Editing a nanobody against a toluene tolerance protein

The target is a toluene tolerance protein from unclassified Gammaproteobacteria, possibly a single domain of it: MVYSTCPLADDTAAVAVIEKFHDSLINIMQNADSLQFQGRYDTLAPVLESSFDTPLISQVILSRYWSELSEEQQKQFVDLFKRLSISTYASRFDSYSGDSFKTTSVEALKKGRLLIKTELTRQNDKPVKFDYLVHQHAGKWYIISVIADGINDLSLKRAEYAAIINDKGFTNLVNEIENKIKELSGSSTNI

The starting nanobody, numbered sequentially along its chain, is: QVQLVESGGGLVQAGGSLRLSCAASESLDSIDFMGWFRQAPGPEREFVATIDLLFGSTYYRNSVKGRFTISRDNAKNTVYLQMNNMKPEDTAVYYCAAQVIVTRSGKYYKEYWGQGTQVTVSS

Computed backbone of the complex, before any changes:
């Protein structure tokens, strides 16, 4: 096996994407009460749009089912998944108790990708690992997977959504995701 | 560019076991996901199991969880599906799939499929 190492300047730019995302999470946590869910959502939306390769992630998640969708259904899903992602972070990052992120390592992978390992430290809680698989598209770095405490969200959603489409169809998957977004945005159900 | 060859299918009695193999033409280090899908009589291939080849995480369809195990042998560029306590409803053509996320200027991802191997579970 042959590894291709990225230049240090490439590592710095990729880490900057992650740190900008983390800064926005800290911001919404510090201002959580004044922002409320919708304020946190609106604050995160542009940062997530610039940080995540959501069209690519959507295709990977839907896998073989992606090509069976119409162009309008493909656009629908990309938008839906983006809204789910923003809603999830806005829901989870809703209070501040001295939280801080730090980058712990950067590992070069095949195909020009990087694995950026980070930790979220909170007072009186054990650290939470947030690791990011990133790649370049058109000269910019984007997140293509988040691994939280060893759980790869991309892989999990790929498996879950395949099962739902297979058993109940794409329209039902859309409805389930819409329901999840509503739970995250308006219910007292916490994640 | 990735070719996948399944083997190990056949006839088995209910309660029996089979192991499917999927040999890839490239190193597993260059593939992001591999997995198994199956197609019974009917129009849809259904998800069975998948493995994230970078992180090692495995995921299963609920109806096979606890009975099927996906695993790999990097030296042989091969992924396996161990199927235990098989049931008549497991009867299907089993397909190996691989997904490669494109990280350069090309479009999105590439998906590769094997030819399929028949598994028949008799009661």
């Amino acid at each position: 096996m042959v590894y291709s190492t990225c230049p240090l300047a490439d590592d710095t730019a990729a880490v900057a994407v992650i740190e900008k995302f983390h800064d926005s999470l800290i911001n919404i946590m510090q201002n959580a009460d004044s922002l409320q869910f919708q304020g946190r959502y609106d604050t995160l939306a542009p940062v997530l749009e610039s940080s995540f390769d959501t069209p690519l992630i959507s295709q990977v998640i839907l896998s073989r089912y992606w090509s069976e969708l119409s162009e309008e259904q493909q656009k629908q899903f990309v938008d839906l998944f983006k809204r789910l992602s923003i809603s999830t972070y806005a829901s989870r990052f809703d209070s501040y108790s001295g939280d801080s992120f730090k980058t712990t390592s950067v590992e070069a992978l095949k195909k020009g990708r990087l694995l950026i390992k980070t930790e979220l430290t909170r007072q009186n809680d054990k650290p939470v690992k947030f690791d990011y698989l990133v790649h370049q598209h058109a000269g910019k770095w984007y997140i293509i997977s988040v691994i939280a405490d060893g759980i790869n969200d991309l892989s999990l959603k790929r498996a879950e959504y395949a099962a739902i489409i297979n058993d109940k169809g794409f329209t039902n998957l859309v409805n389930e995701i819409e329901n999840k977004i509503k739970e995250l945005s308006g219910s007292s159900t916490n994640i | 560019q990735v070719q996948l060859v399944e083997s190990g299918g056949g006839l088995v009695q209910a309660g029996g076991s089979l192991r499917l193999s999927c040999a890839a033409s490239e190193s597993l280090d260059s593939i992001d996901f591999m997995g198994w899908f199956r197609q019974a009589p009917g129009p849809e291939r259904e998800f069975v199991a998948t493995i994230d080849l970078l992180f090692g995480s495995t995921y299963y369809r609920n109806s096979v969880k606890g009975r099927f195990t996906i695993s790999r042998d990097n030296a042989k560029n091969t992924v396996y599906l161990q199927m235990n306590n098989m049931k008549p409803e497991d009867t299907a053509v089993y397909y190996c799939a691989a997904q490669v996320i494109v990280t350069r200027s090309g479009k999105y991802y590439k998906e590769y499929w094997g030819q399929g191997t028949q598994v028949t579970v008799s009661s």

All structures and binding effects here are computed predictions, and none is an experimental measurement.

F55P and I101Y, when placed in the starting design, our first reference, sharply weaken predicted binding. In the reference, Phe55 in CDR2 rests on the target's Leu115 and Ile147, while Ile101 in CDR3 lies against its Leu56 and Val60 and makes a backbone hydrogen bond to its Lys111. The mutant has no reliable pose. Proline may distort CDR2, or tyrosine may be too bulky for the isoleucine's place. Neither edit is kept.

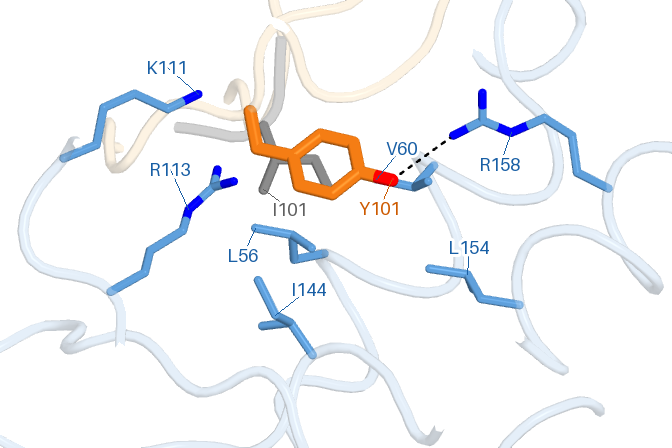
I101Y, with the old side chain in gray, the new one in orange, and target residues including Leu56, Val60 and Lys111 in blue. Dashes in these pictures mark polar contacts in a single prediction; the text goes by what most predictions agree on, which may be fewer bonds.

With D52F and F55L, both in CDR2, predicted binding stays about where it was. Asp52 hydrogen bonds to the target's Asn152 and Ser155, whereas Phe52 packs against its Leu133 and Asn152. Leu55 still reaches the target's Ile147 but leaves Leu115. New packing may offset the lost polar contacts. The reference is unchanged.

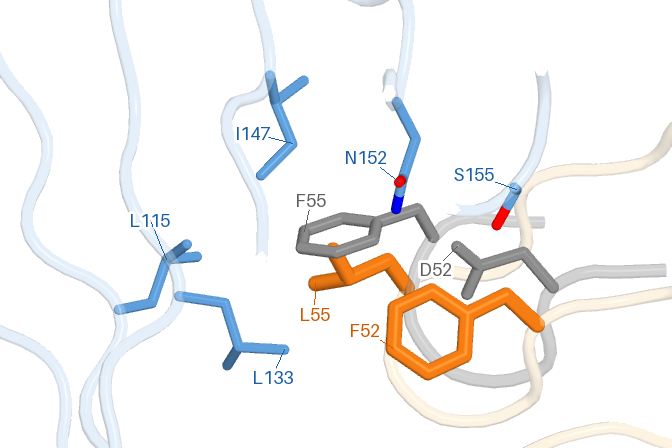
D52F and F55L among the target's Leu115, Leu133, Ile147, Asn152 and Ser155.

The mutant carrying F33L and Y59N is predicted to bind far worse. Phe33 in CDR1 sits against the target's Val60, Leu154, Ser155 and Arg158, and Tyr59 in CDR2 covers Ser155, Leu156 and Ala159 on a target helix. The mutant cannot be placed with confidence. Replacing both rings with smaller groups probably removes too much packing, and we discard the pair.

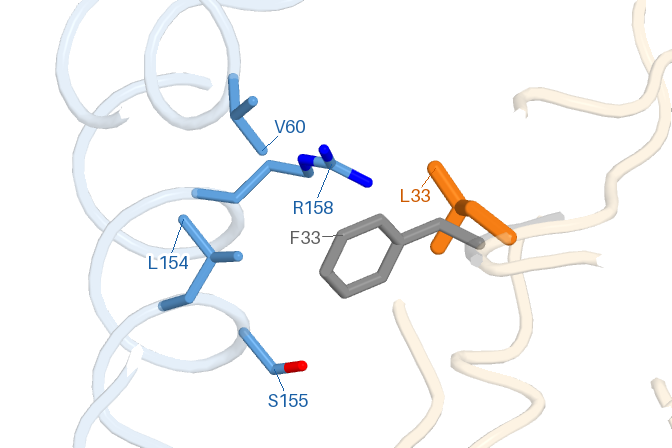
F33L beside the target's Val60, Leu154, Ser155 and Arg158.

After D29N and D32N in CDR1, the modelled interface is much less stable. Asp29 lies against the target's Lys110, and Asp32 forms salt bridges with its Lys111 and Arg113. No dependable pose emerges for the mutant. Asparagine keeps roughly the shape of aspartate without the charge, which suggests that this basic patch favors an acidic partner. Both aspartates stay.

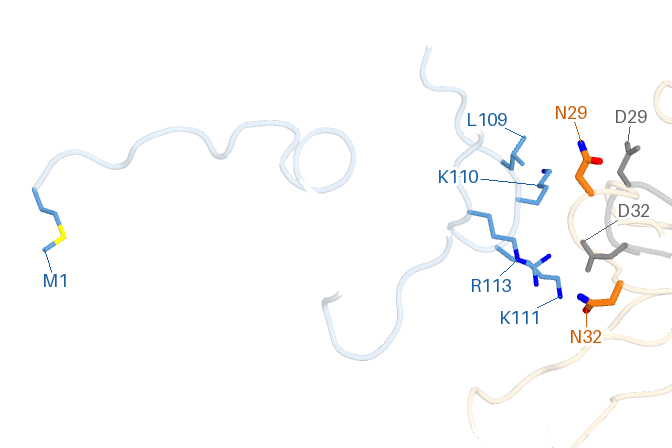
D29N and D32N near the target's Lys110, Lys111 and Arg113.

D52L, placed alone in the reference, shifts predicted binding very unfavorably. Leucine cannot make the side-chain hydrogen bonds from Asp52 to the target's Asn152 and Ser155, and the pose becomes uncertain. Yet phenylalanine lacks them too and is tolerated alongside F55L. Perhaps the ring supplies compensating packing that leucine cannot, or the accompanying edit matters. We keep Asp52.

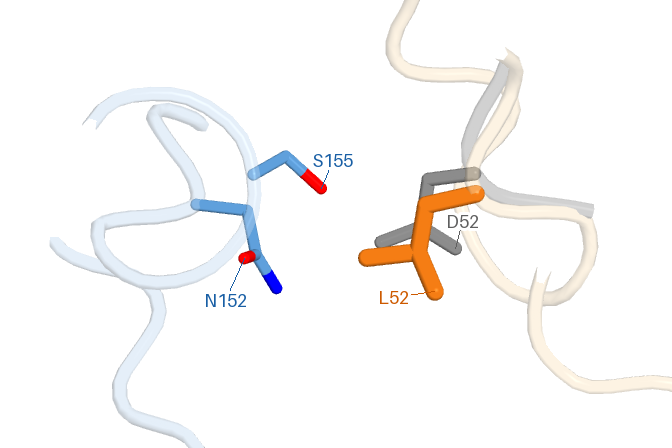
D52L next to the target's Asn152 and Ser155.

With Q99L and Y109F in CDR3, predicted binding goes up by a large margin. Gln99 hydrogen bonds to the target's Arg158, while Leu99 instead touches its Ser63. Phe109 loses the tyrosine's hydrogen bond to the backbone of that serine, but keeps the packing on Gln59 and Ser63 and adds the target's Trp66. Elsewhere, the binder's Phe55 gains target Leu133, its Phe33 leaves Val60, and its Thr50 and Ile101 lose their hydrogen bonds to Arg158 and Lys111. A better nonpolar fit may outweigh these losses, though neither edit can be credited alone. This mutant becomes the reference.

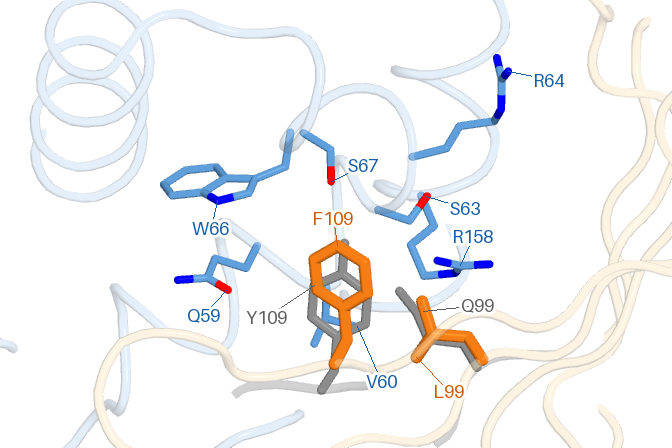
Q99L and Y109F with the target's Gln59, Ser63, Trp66 and Arg158.

The mutant with D32K and F33Y in CDR1 is expected to bind much worse, and it has no trustworthy pose. Lysine puts a positive charge where Asp32 pairs with the target's Lys111 and Arg113. Tyrosine adds a hydroxyl to the ring that lies on the target's Leu154, Ser155 and Arg158. Repulsion is a likely cause, although crowding may contribute. The pair is dropped.

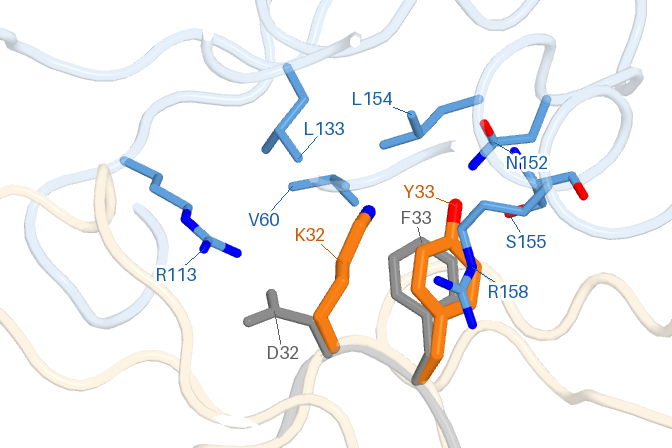
D32K and F33Y laid onto the reference pose, with the target's Val60, Arg113, Leu154 and Arg158.

Following D32V and F109L, the interface is predicted to be far less stable. Valine cannot form the salt bridges of Asp32, and leucine offers less surface than Phe109 to the target's Gln59, Ser63 and Trp66. Again the model finds no convincing pose, and the reference stands. Asparagine, lysine and valine at binder position 32 all accompany large losses, consistent with a need for negative charge, but each comes with a second edit.

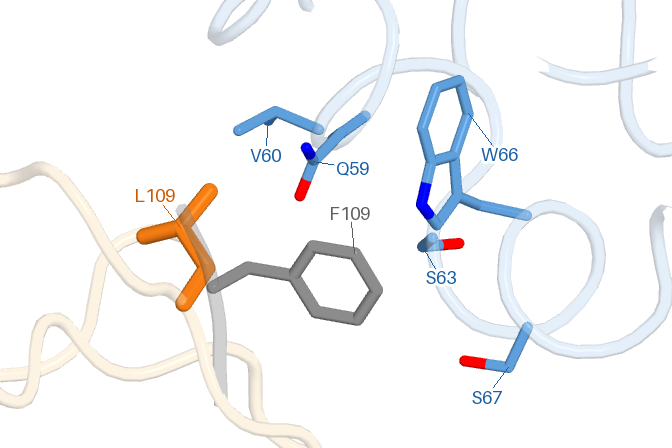
F109L laid onto the reference pose, near the target's Gln59, Ser63 and Trp66.

Introducing S30E and Y59I shifts predicted binding unfavorably. Ser30 in CDR1 only grazes the target's Lys111, whereas Glu30 makes a backbone hydrogen bond to it and a salt bridge with Lys110. Ile59 touches the same helix residues as the tyrosine. The binder's Ser57 gains a hydrogen bond to the backbone of target Gly150, but its Asp52 loses the bond to Ser155, and its Leu99 and Glu111 leave Ser63. These losses, or poorer coverage of the helix without a ring, may outweigh the gains. We retain neither edit.

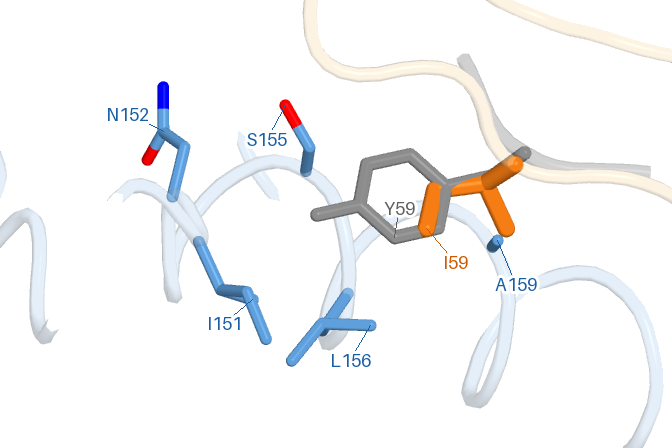
Y59I beside the target's Asn152, Ser155, Leu156 and Ala159.

With L54E in CDR2, predicted binding goes up. Leu54 touches Leu109 and Leu133 on the target's strands, and Glu54 touches only Leu109. The contacts do not explain the gain, although an acidic group may suit the nearby basic patch. The mutant is our new reference.

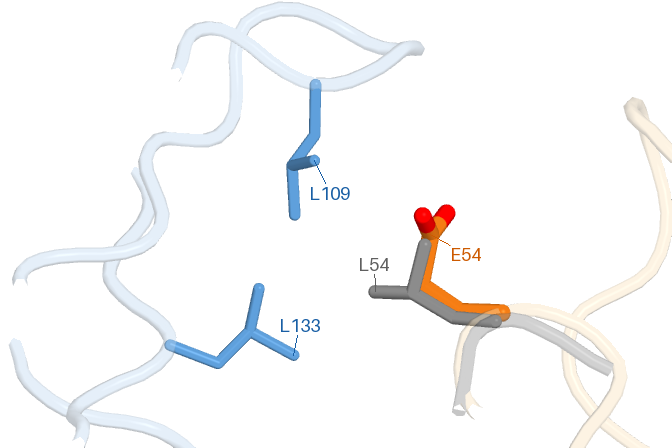
L54E with the target's Leu109 and Leu133.

The K107R mutant is computed to bind far worse. Lys107 in CDR3 makes only marginal contact with the target's Gln59. Arg107 forms a backbone hydrogen bond to that residue, a salt bridge with the target's Asp53, and a contact with its His137. The binder's Ile101 and Thr103 also gain contacts, with target Arg113 and His135. However, its Gly106 loses a backbone hydrogen bond to Gln59, and its Tyr108 comes off the target's Pro55 and Leu56. Arginine seems to rearrange the loop at the expense of valuable packing, so we keep lysine.

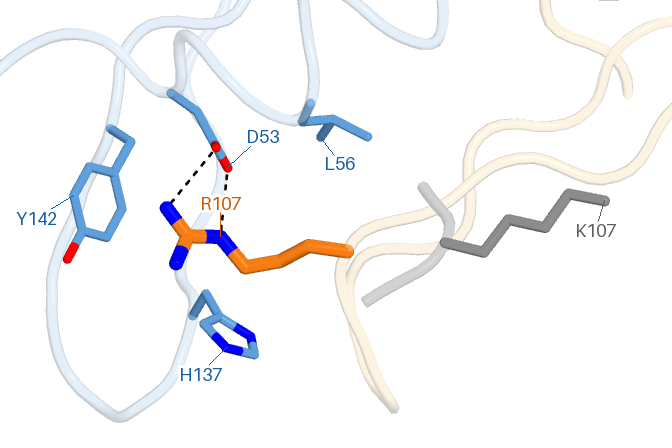
K107R near the target's Asp53, Leu56 and His137, with the old binder laid onto the new pose.

After F55L and G106K, the modelled interface is more stable. Leu55 keeps the phenylalanine's contacts with the target's Leu115 and Ile147 but gives up Leu133. Lys106 in CDR3 makes the same backbone hydrogen bond to the target's Gln59 as glycine. The gains appear elsewhere: the binder's Glu54 forms a salt bridge with target Arg113, and its Ser57 packs against and hydrogen bonds to Asn152. The smaller leucine may let CDR2 settle closer, but the two edits are not separated. Both enter the reference.

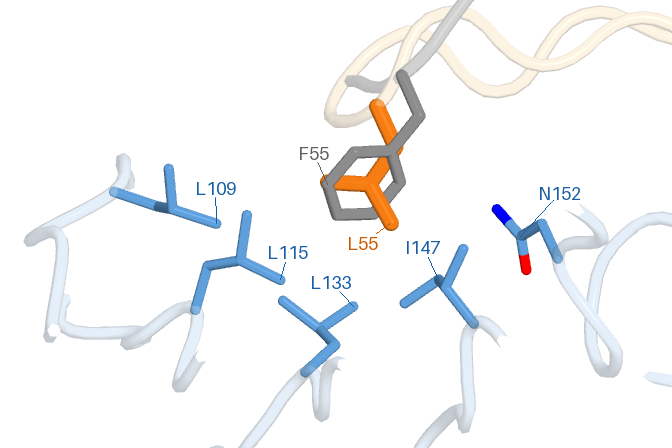
F55L among the target's Leu115, Leu133, Ile147 and Asn152.

E54L and F109R, when placed in the reference, greatly weaken predicted binding and leave no reliable pose. Leucine forfeits the salt bridge from Glu54 to the target's Arg113 and its hydrogen bond to the backbone of target Lys110. Arginine replaces the ring against the target's Trp66 with a flexible, charged chain. Since earlier references accommodate Leu54, suspicion falls more on the arginine, without proof. Neither edit is carried forward.

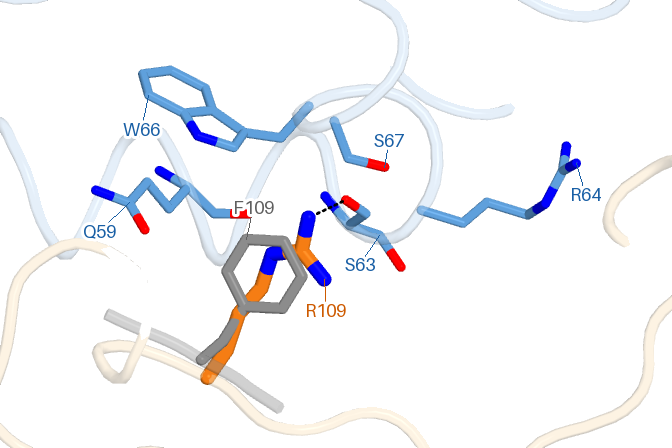
F109R near the target's Gln59, Ser63, Arg64 and Trp66.

With Y108F in CDR3, predicted binding stays essentially level. Both rings lie against the target's Pro55, Leu56, Gln59 and His137, and the backbone hydrogen bond to Gln59 persists. The hydroxyl appears dispensable. The reference keeps tyrosine.

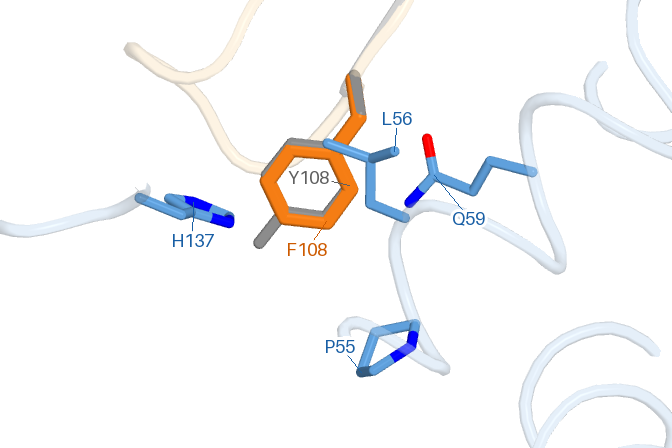
Y108F with the target's Pro55, Leu56, Gln59 and His137.

The S30Y mutant is predicted to bind about as well as the reference. Serine and tyrosine both hydrogen bond to the target's Lys111 through the binder's backbone, and the ring adds no contact, which probably explains the indifference. Ser30 remains.

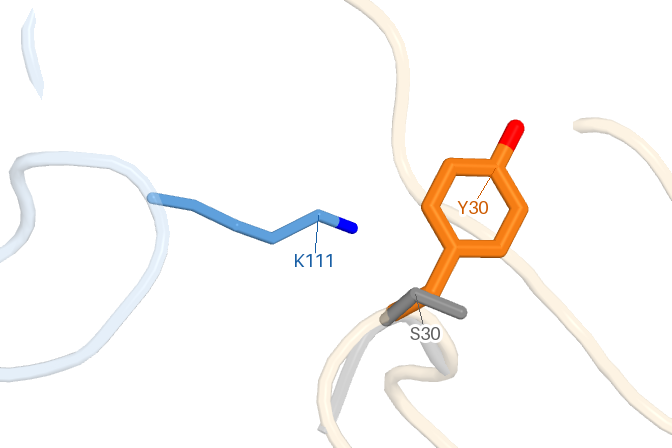
S30Y beside the target's Lys111.

After F33E and F109Y, the computed interface is less stable. Glu33 forms a salt bridge with the target's Arg158 but abandons Val60, Leu154 and Ser155, all touched by Phe33 in this reference. Tyr109 keeps the ring's packing and restores the hydrogen bond to the backbone of target Ser63. Smaller changes run both ways: for example, the binder's Ile101 regains its backbone bond to target Lys111 while Ser30 loses its own. The salt bridge probably cannot repay the lost aromatic packing, though the tyrosine may share the cost. We set both edits aside.

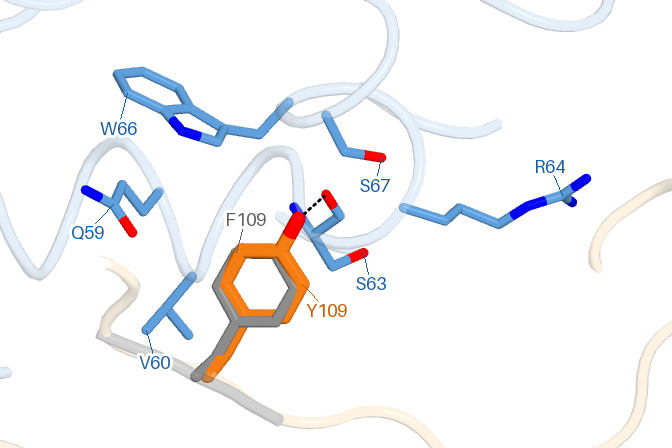
F109Y with the target's Gln59, Ser63 and Trp66.

Placing S57T and I101F in the reference shifts predicted binding strongly downward, with no credible pose. Threonine adds a methyl where Ser57 meets the target's Asn152, and phenylalanine puts a ring where Ile101 fits against its Leu56 and Val60. Together with the tyrosine mutant, this hints that binder position 101 has little room for an aromatic group, although neither ring is tested alone. The reference is retained.

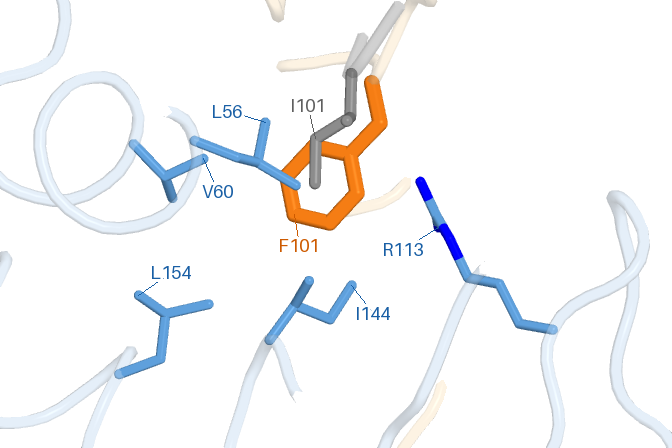
I101F near the target's Leu56, Val60, Arg113 and Leu154.

The best design overall carries L54E, F55L, Q99L, G106K and Y109F. It has a confident modelled interface and is predicted to bind far better than the start. Its sequence is: QVQLVESGGGLVQAGGSLRLSCAASESLDSIDFMGWFRQAPGPEREFVATIDLELGSTYYRNSVKGRFTISRDNAKNTVYLQMNNMKPEDTAVYYCAALVIVTRSKKYFKEYWGQGTQVTVSS

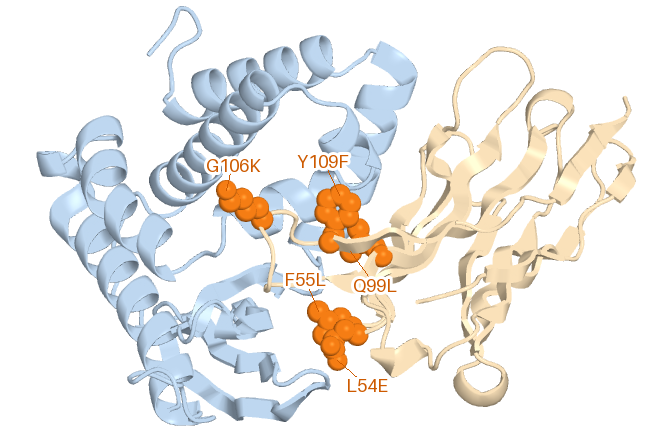
The final complex, with the target in pale blue, the binder in pale orange, and side chains that differ from the start as orange spheres.

For this target, the predictions favor acidic binder residues at positions 32 and 54, facing the basic patch around Lys111 and Arg113. They favor rings at binder positions 33 and 59 against the target helix bearing Ser155, at 108 against its Pro55 and Leu56, and at 109 against its Trp66, with phenylalanine the best supported choice at 33 and 109. Aliphatic side chains suit binder positions 55, 99 and 101, and the small polar Asp52 and Ser57 suit the target's Asn152.

The predictions argue against removing the negative charge from CDR1, enlarging the binder's Ile101, or introducing Leu52 or Arg107, although only the last two are isolated by single edits. They also discourage buying a new salt bridge at the cost of established packing.